# Substitutions in a minibinder directed at a Mucilaginibacter DUF3108 protein

Target, a DUF3108 domain-containing protein from Mucilaginibacter: MLTKSIMAALCPVYYLGIGKICIYSLTKKTKMKNNTHECRTFRKTTARILCTLFLLSAFAIQATAQKALVLAALSKYGVDQSFLDPANLRLPVDHSFELKESATTAGKAKVTLAKFNPSAKDGEQWNVISVDGKSPSLFEANTFRNTRAKPPVDKPDEKTYRIDSQTAEQIIISYKLDATIIPMDARFLKDCRAVLTVDLKDKQLKQLQLVNEKPVKIGPLTAKKFEITTKFVYDKQARRYFPINDNLNMEAAFLAKTLTTVVETVYSNYAGKR

Starting binder, 65 residues: MEVVEMTIEEAFDLIVRIHRNGSSASIKIPLPPEDGEKHPVLYLFYPPGYDPDNPEDYAIIRIKD

The two are predicted to dock like this:
């Protein structure tokens, strides 16, 4: 860590106005000889150090104030703030549940049924039951499991929190994802914005939406529109939110052809692991 | 190694499912298509830890009309 920061933190004169750092009583009797040179040198060096620390502190205070405004708004209405931690919005790893995924691409539907078993070994927790009413192929089952092996990229950049709307009925909060932890293969997420909708009547988070702010490249796709909306229910026994559905809307170019897809996923039958 | 044939719409759907939350698998598409072919071949590499130089660690996807 920076020893410069330690020196700055230990100097109590930082609050006495920048550019006016005087230690009158300590140097008065030997002042004439030492003060002309040491005071000048001390003053310039001290002023540069203090200005640098002040600028860094002002930036940090601004970032904290933006999140603090969101926290204050939620507290004013008695809204539990746990949903600001993305871990509380993910699919639970300690519950079994069922998944129905209905993908409509270019007017053709594909329906996948799957179950999550939290007690199975890593890599074996997802079980594809059927694809379009038939047993899955080995390719379908392996691809389903392999595409769900990583946790989602969902950490907020706390400096980017804002309240987009506040009415008597709801608060809308948005933020950008933390670009420093977005992996290379998900760089398109830096050009998306996350939007939380909080209902003030029941004091609960209702949805999270992730929306591209400009056209993005998603693997080999060039997406004009990328939008995922997740809806939640608060489970009092588990004391967390469970996703109840996802809806993906995408319009993208692939191999010089513009294609659209709507993927709706329904999650149900959450049961705790004992 | 597995060879899978699918329509362009089916390949699009697969790519969407792979990449929508960041990818644990990847698709590489050598361009341009080989001489005489309408479509490029897609190489699907399974999640981190698979060896892309091992033919058993990936699937080949051919796009049909």
């Amino acid at each position: 860590m920076l020893t410069k920061s330690i020196m700055a933190a230990l100097c109590p004169v930082y609050y006495l106005g920048i550019g006016k750092i005087c230690i009158y009583s300590l140097t008065k009797k030997t002042k004439m000889k030492n003060n002309t040179h040491e005071c000048r040198t001390f003053r310039k060096t001290t002023a540069r150090i203090l200005c640098t620390l002040f600028l860094l502190s002002a930036f940090a205070i601004q970032a904290t104030a933006q999140k603090a405004l969101v926290l204050a708004a939620l507290s004013k209405y008695g809204v539990d703030q746990s949903f600001l931690d993305p871990a509380n919005l993910r699919l639970p790893v300690d519950h079994s549940f069922e998944l129905k995924e209905s993908a409509t691409t270019a007017g053709k539907a594909k329906v996948t049924l799957a179950k999550f078993n939290p007690s199975a070994k890593d890599g074996e927790q997802w079980n594809v039951i059927s694809v379009d009413g038939k047993s899955p192929s080995l390719f379908e089952a392996n691809t389903f499991r392999n595409t769900r092996a990583k946790p989602p990229v969902d950490k907020p950049d706390e400096k980017t929190y804002r309240i987009d709307s506040q009415t008597a009925e709801q608060i809308i909060i948005s933020y950008k994802l933390d670009a420093t932890i977005i992996p290379m293969d998900a760089r398109f997420l830096k050009d998306c914005r996350a939007v939380l909708t909080v209902d003030l009547k029941d004091k609960q988070l209702k949805q999270l939406q992730l929306v591209n702010e400009k056209p993005v490249k998603i693997g080999p796709l060039t997406a004009k529109k990328f939008e995922i909306t997740t809806k939640f229910v608060y489970d009092k026994q588990a004391r967390r939110y469970f996703p109840i559905n996802d809806n993906l809307n995408m319009e993208a170019a692939f191999l010089a052809k513009t294609l659209t897809t709507v993927v709706e996923t329904v999650y149900s039958n959450y049961a705790g692991k004992r | 190694m597995e060879v899978v044939e699918m329509t362009i719409e089916e390949a699009f759907d697969l790519i969407v499912r792979i990449h929508r939350n960041g990818s644990s698998a990847s698709i590489k598409i050598p361009l341009p298509p080989e001489d005489g072919e309408k479509h490029p071949v897609l190489y699907l590499f399974y999640p981190p830890g698979y060896d892309p130089d091992n033919p058993e660690d990936y699937a080949i996807i051919r796009i049909k009309d």

The binder's first helix lies across target strands bearing L221, L248, M250 and F254, with E101 and K257 at the margins. Binder strands and loops meet a target helix bearing F139, N146 and T147, and loops around K150, D185 and P220. All structures and effects on binding here are computed estimates, not experimental measurements.

Substitutions are always in the binder, and each mutant is built on and compared with the best design so far.

## The first helix and its flanking contacts

In A11→L + A59→F, the original helix residue A11 rests against target F254, and strand residue A59 against target F139. The predicted result is a loss in affinity. Both larger side chains keep the same partners, while binder E2 loses target F139 and binder R20 trades target E101 for D246. The added bulk may nudge the binder out of position.

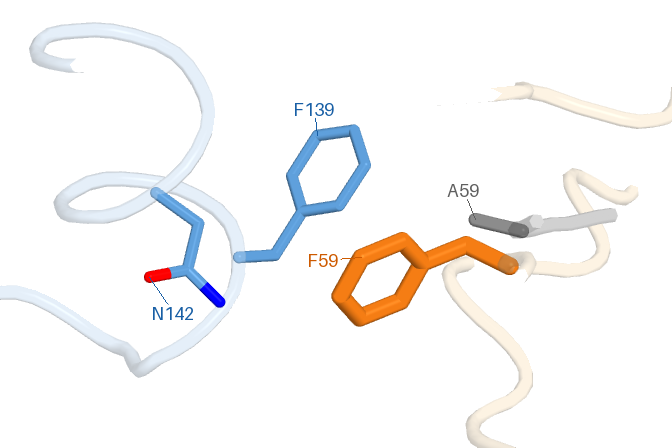
A59→F beside target F139 and N142, with the old side chain gray, the new one orange and target residues blue. Here and below, any dashes link polar atoms that lie close in one sampled model; the text follows the consensus of the predictions, so the two can differ.

F12→I + S23→K replaces a helix ring nestled among target T105, L221, A252, F254 and L259 through T261, and a loop serine that grazes target D185. In the model, the pair seems to diminish affinity greatly. Of the ring's partners, I12 retains only L221, F254 and L259. K23 forms a salt bridge with target D185 and a backbone hydrogen bond to target K150, which apparently cannot offset the lost packing.

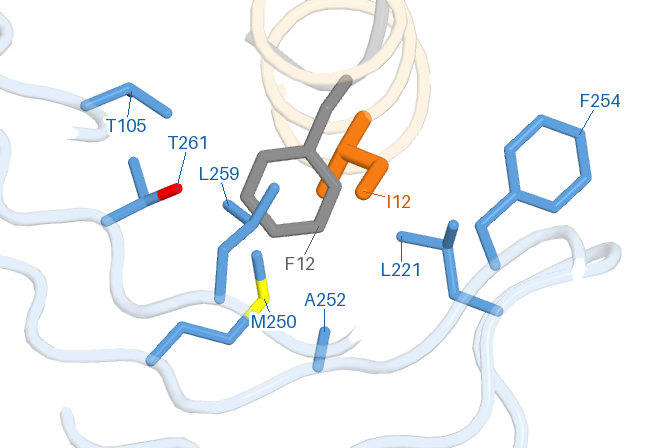
F12→I among target T105, L221, A252, F254 and L259.

F12→I + H19→Y pairs the same substitution with one at H19, a helix residue lying against target I218 and G219. When introduced into this binder, the pair is predicted to impair binding. Y19 adds target P220, but I12 reaches only target F254 and L259. The short, branched side chain probably underfills the hydrophobic patch.

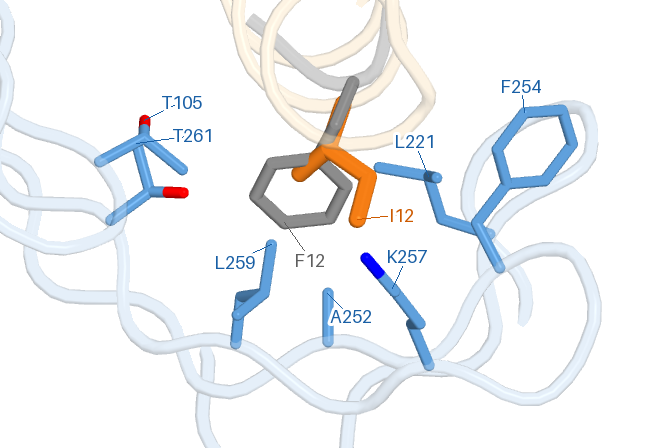
F12→I with target L221, A252, F254 and L259.

E9→D + L44→V shortens a helix residue that forms a salt bridge with target K257 and a strand residue that contacts target F139. For this mutant, computed binding is lower. D9 preserves the salt bridge, whereas V44 has no stable target contact, making the missing nonpolar packing the likelier cause.

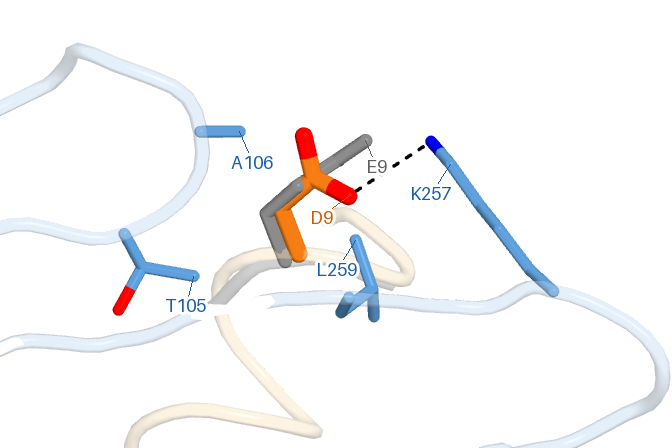
E9→D near target K257 and L259.

I18→S + N21→L alters the end of the helix, where I18 leans on target T147 and N21 brushes target P152 and V153. One would expect this mutant to bind more weakly than the best design so far. L21 finds target I228 and D246, but S18 hardly reaches T147. Losing the isoleucine's nonpolar surface may outweigh the new contacts.

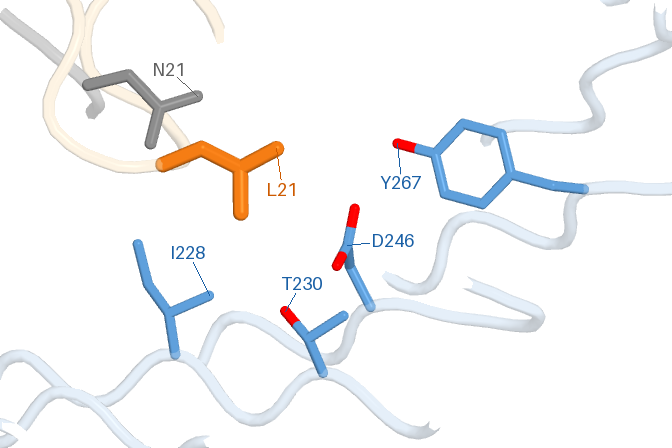
N21→L near target I228 and D246.

F12→M + S23→P again changes the ring in the hydrophobic patch and the serine near target D185. The prediction points to a loss in affinity. M12 touches target L221, M250, A252 and L259 but not F254, suggesting that a flexible chain substitutes poorly for a flat ring. P23 meets target K150, D185 and A186, while binder I18 and S24 lose their contacts, so either substitution could contribute.

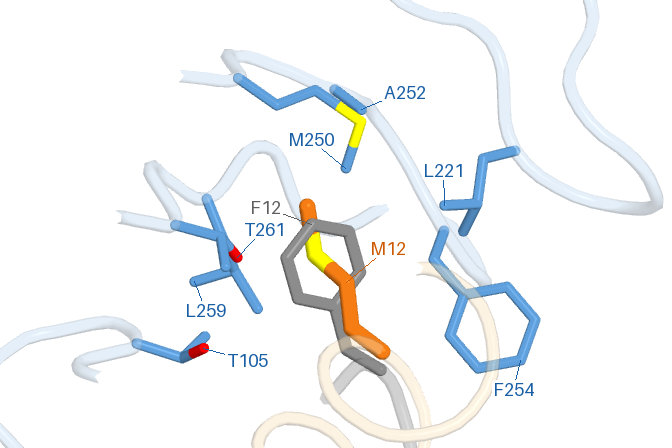
F12→M among target L221, M250, A252, F254 and L259.

## The loops and the edges of the site

S24→R + Y46→H changes loop residues that contact target K150 and N146, respectively. The pair seems to leave predicted affinity intact. R24 gains a salt bridge with target D122, a backbone hydrogen bond with target N146 and contact with target A149, while H46 only skims N146. Gains and losses may cancel, or these peripheral contacts may matter little.

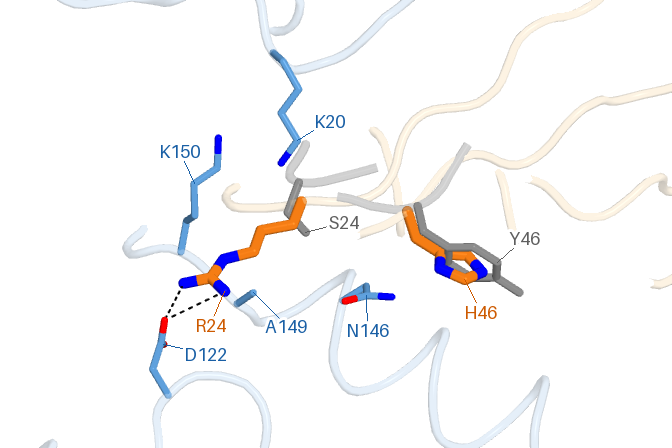
S24→R + Y46→H near target D122, N146, A149 and K150, with the old binder laid onto the new pose.

P40→E + A59→S replaces a loop proline against target L255 and the alanine against target F139. Introducing these polar residues is predicted to impair binding. S59 still touches F139, but E40 makes no lasting target contact. Both sites are nonpolar and probably offer little compensation for stripping water from a carboxylate or hydroxyl.

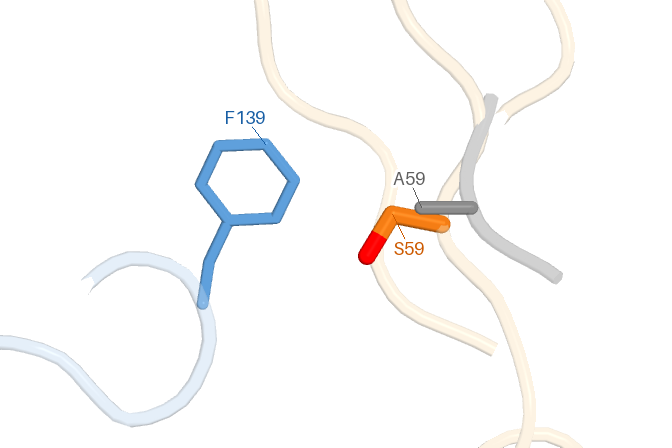
A59→S beside target F139.

R20→G + S23→Y changes the serine near target D185 and removes a helix arginine that pairs with target E101, touches L248 and lies near the like-charged R148. Here, modelled binding is much lower. The binder shifts: G20 has no stable partner, Y23 meets target N146 and K150, and binder E2 and L44 leave target F139. Glycine may both remove an anchor and weaken the helix, though the tyrosine's share is unresolved.

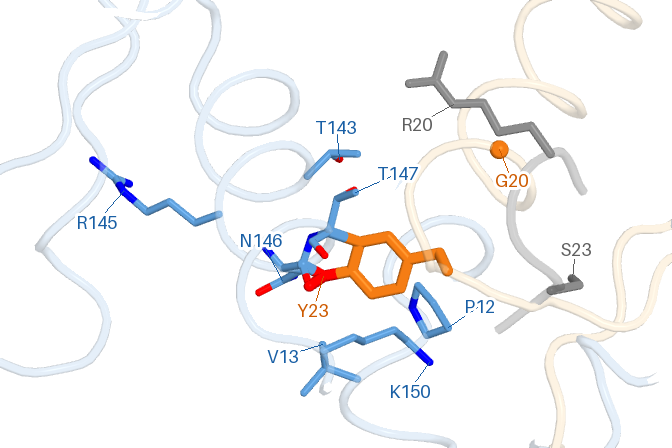
R20→G + S23→Y with target N146, T147 and K150, the old binder laid onto the new pose.

## The hydrophobic patch and the surrounding scaffold

F12→V + I15→W changes the ring in the patch and the isoleucine one turn away, which contacts target P220, L221 and F254. This mutant is expected to bind far more weakly. V12 keeps only target F254 and L259. W15 hydrogen-bonds to the backbone of target I218 and lies along G219 through L221, but loses F254. Bulk at position 15 apparently cannot replace bulk at 12.

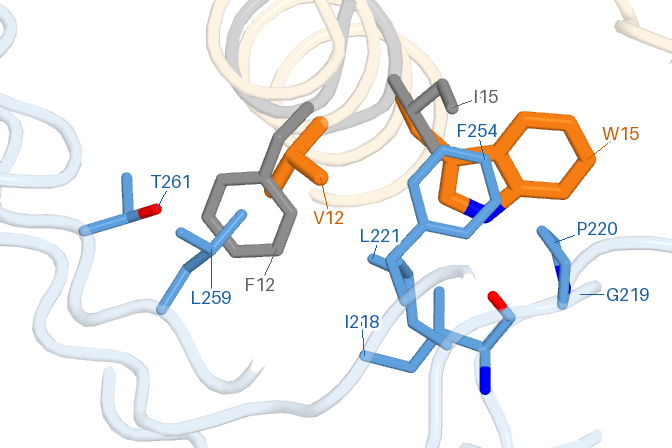
F12→V + I15→W with target I218, P220, L221, F254 and L259.

M6→H + P48→I involves a first-strand methionine that grazes target F139 and a loop proline with no consistent target contact. The model indicates a large loss in affinity. It finds no reliable placement for the binder, so contacts cannot explain the result. One possibility is that these residues support the binder's own fold.

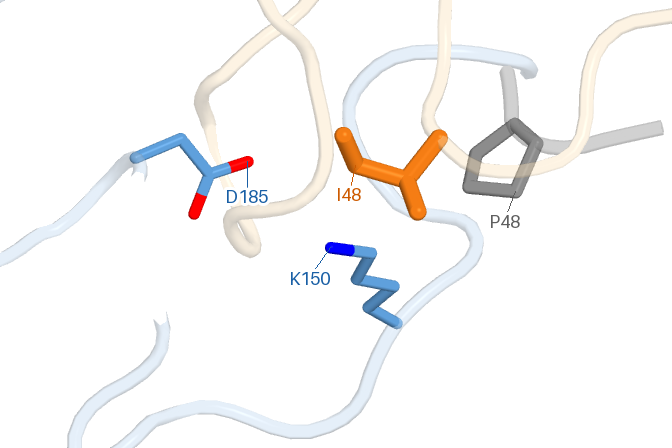
P48→I with target K150 and D185, the mutant laid onto the earlier design's pose.

S23→D + I63→T changes the loop serine and a last-strand isoleucine, which lightly touch target D185 and L255, respectively. The pair seems to diminish computed affinity sharply. The binder moves, neither new residue holds a target contact, and binder S24 loses target K150. Repulsion between binder D23 and target D185 is plausible, as is poorer packing around T63.

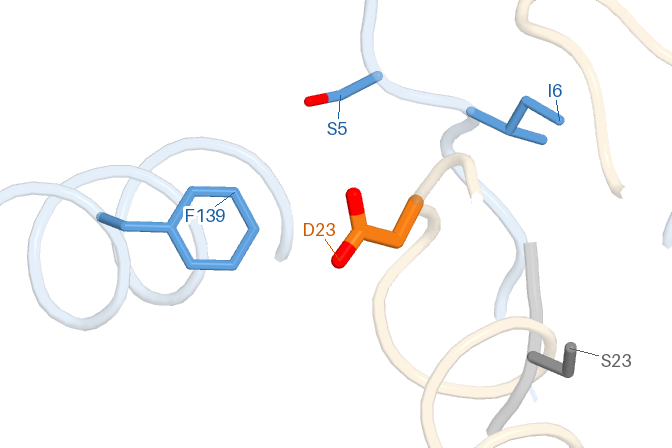
S23→D with target S5, I6 and F139, the old binder laid onto the new pose.

## The end of the helix and neighboring loops

H19→Y + S24→G replaces the histidine against target I218 and G219 and the serine against target K150. When introduced together, the substitutions improve predicted binding, and both are carried forward. Y19 extends to target D185 and P220, G24 makes a backbone hydrogen bond to D185, and binder I27 gains P220. The larger ring and more flexible loop may fit this edge better. The earlier predicted loss with H19→Y may therefore reflect its partner, F12→I.

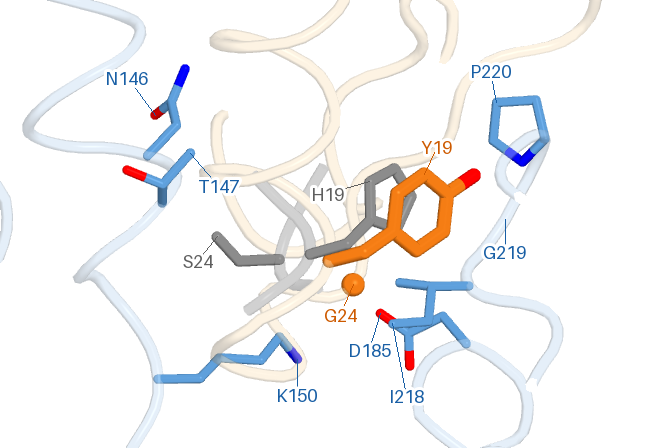
H19→Y + S24→G with target K150, D185, I218, G219 and P220.

R20→K + H39→F changes the arginine that contacts target E101 and L248 near R148, and a loop histidine without a regular target partner. For this pair, predicted binding is higher, and both substitutions are kept. K20 retains L248, forms a salt bridge with target D246 and hydrogen-bonds to target T265, while F39 only brushes target L255. Binder Y19 gives up target P220, and G24 its hydrogen bond. Relief of repulsion from R148 may help, but neither substitution is tested alone.

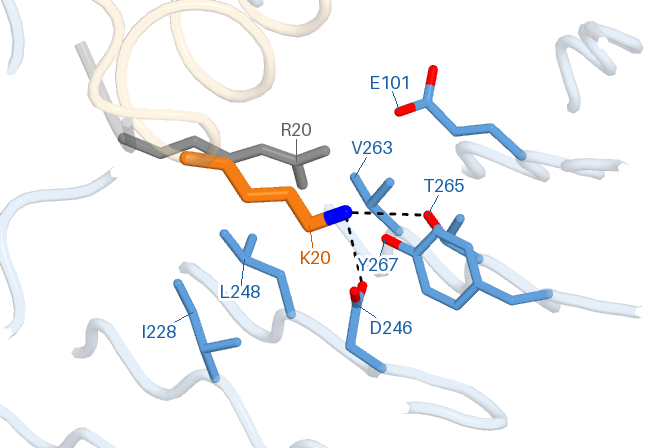
R20→K with target E101, D246, L248 and T265.

A25→T + Y46→F alters a loop alanine that grazes target T147 and a tyrosine that now hydrogen-bonds to target T143 while resting on N146. One would expect weaker binding than with the best design so far. T25 adds only glancing contacts. F46 touches both T143 and N146 but lacks the hydroxyl, so the lost hydrogen bond is a likely contributor.

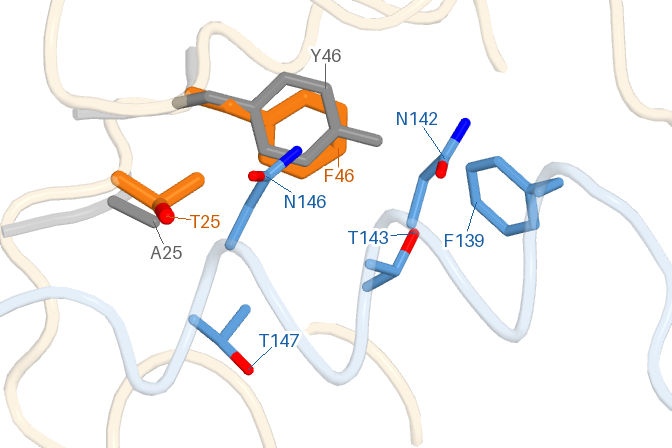
A25→T + Y46→F beside target T143, N146 and T147.

D13→S + Y46→F combines the same tyrosine substitution with one at a helix aspartate that now lightly contacts target A103, T105, K110 and T261. The prediction is a loss in affinity. S13 no longer reaches K110, and F46 again lacks the bond to target T143. The repeated result implicates the hydroxyl without isolating it.

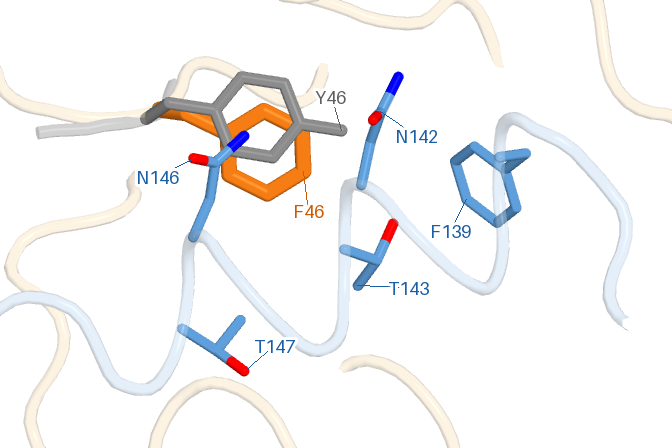
Y46→F beside target F139, T143 and N146.

N21→Y + I27→T changes a helix asparagine now against target R148 and a strand isoleucine against target P220. In the model, the pair seems to reduce affinity. Y21 adds a hydrogen bond to R148, but T27 scarcely reaches P220 and binder L42 loses target F254. The lost nonpolar packing probably outweighs the added bond.

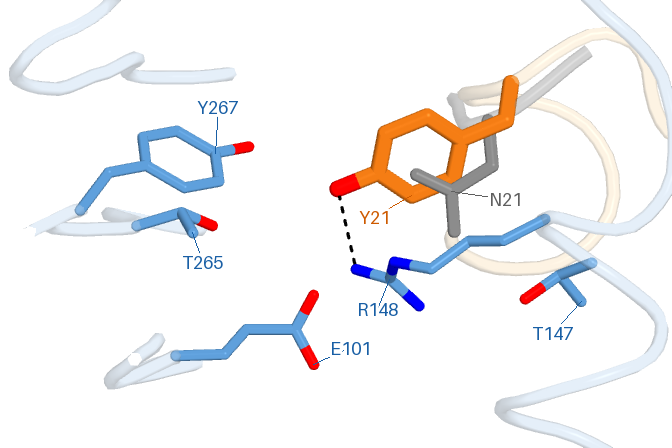
N21→Y with target E101, T147 and R148.

## What the target favors

The best design overall carries H19→Y + R20→K + S24→G + H39→F. It is predicted to bind far better than the starting binder, with a confidently modelled interface.

Final binder: MEVVEMTIEEAFDLIVRIYKNGSGASIKIPLPPEDGEKFPVLYLFYPPGYDPDNPEDYAIIRIKD

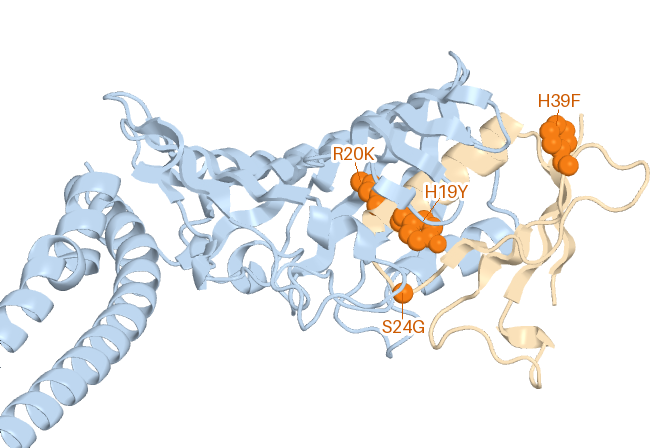
The final complex, with the target pale blue, the binder pale orange and side chains that differ from the start as orange spheres.

The predictions favor a hydrophobic helix face centered on binder F12, with I8, I15 and V16 helping to cover target L221, L248, M250 and F254. Every mutant replacing that ring fares worse, although each also carries a second substitution. Nonpolar side chains appear to suit binder positions 27 against target P220, 40 against L255, and 44 and 59 against F139, with 59 kept small.

At the margins, the predictions favor tyrosine at binder position 19, lysine at 20 facing target D246, glycine at 24 and a tyrosine at 46 that can bond to target T143. Binder E9 and R17 supply salt bridges to target K257 and E101. The patterns to avoid are trading nonpolar packing for peripheral polar bonds, placing glycine at 20 or an acid at 23, and assuming that residues with little target contact, such as binder M6 and P48, can be changed freely.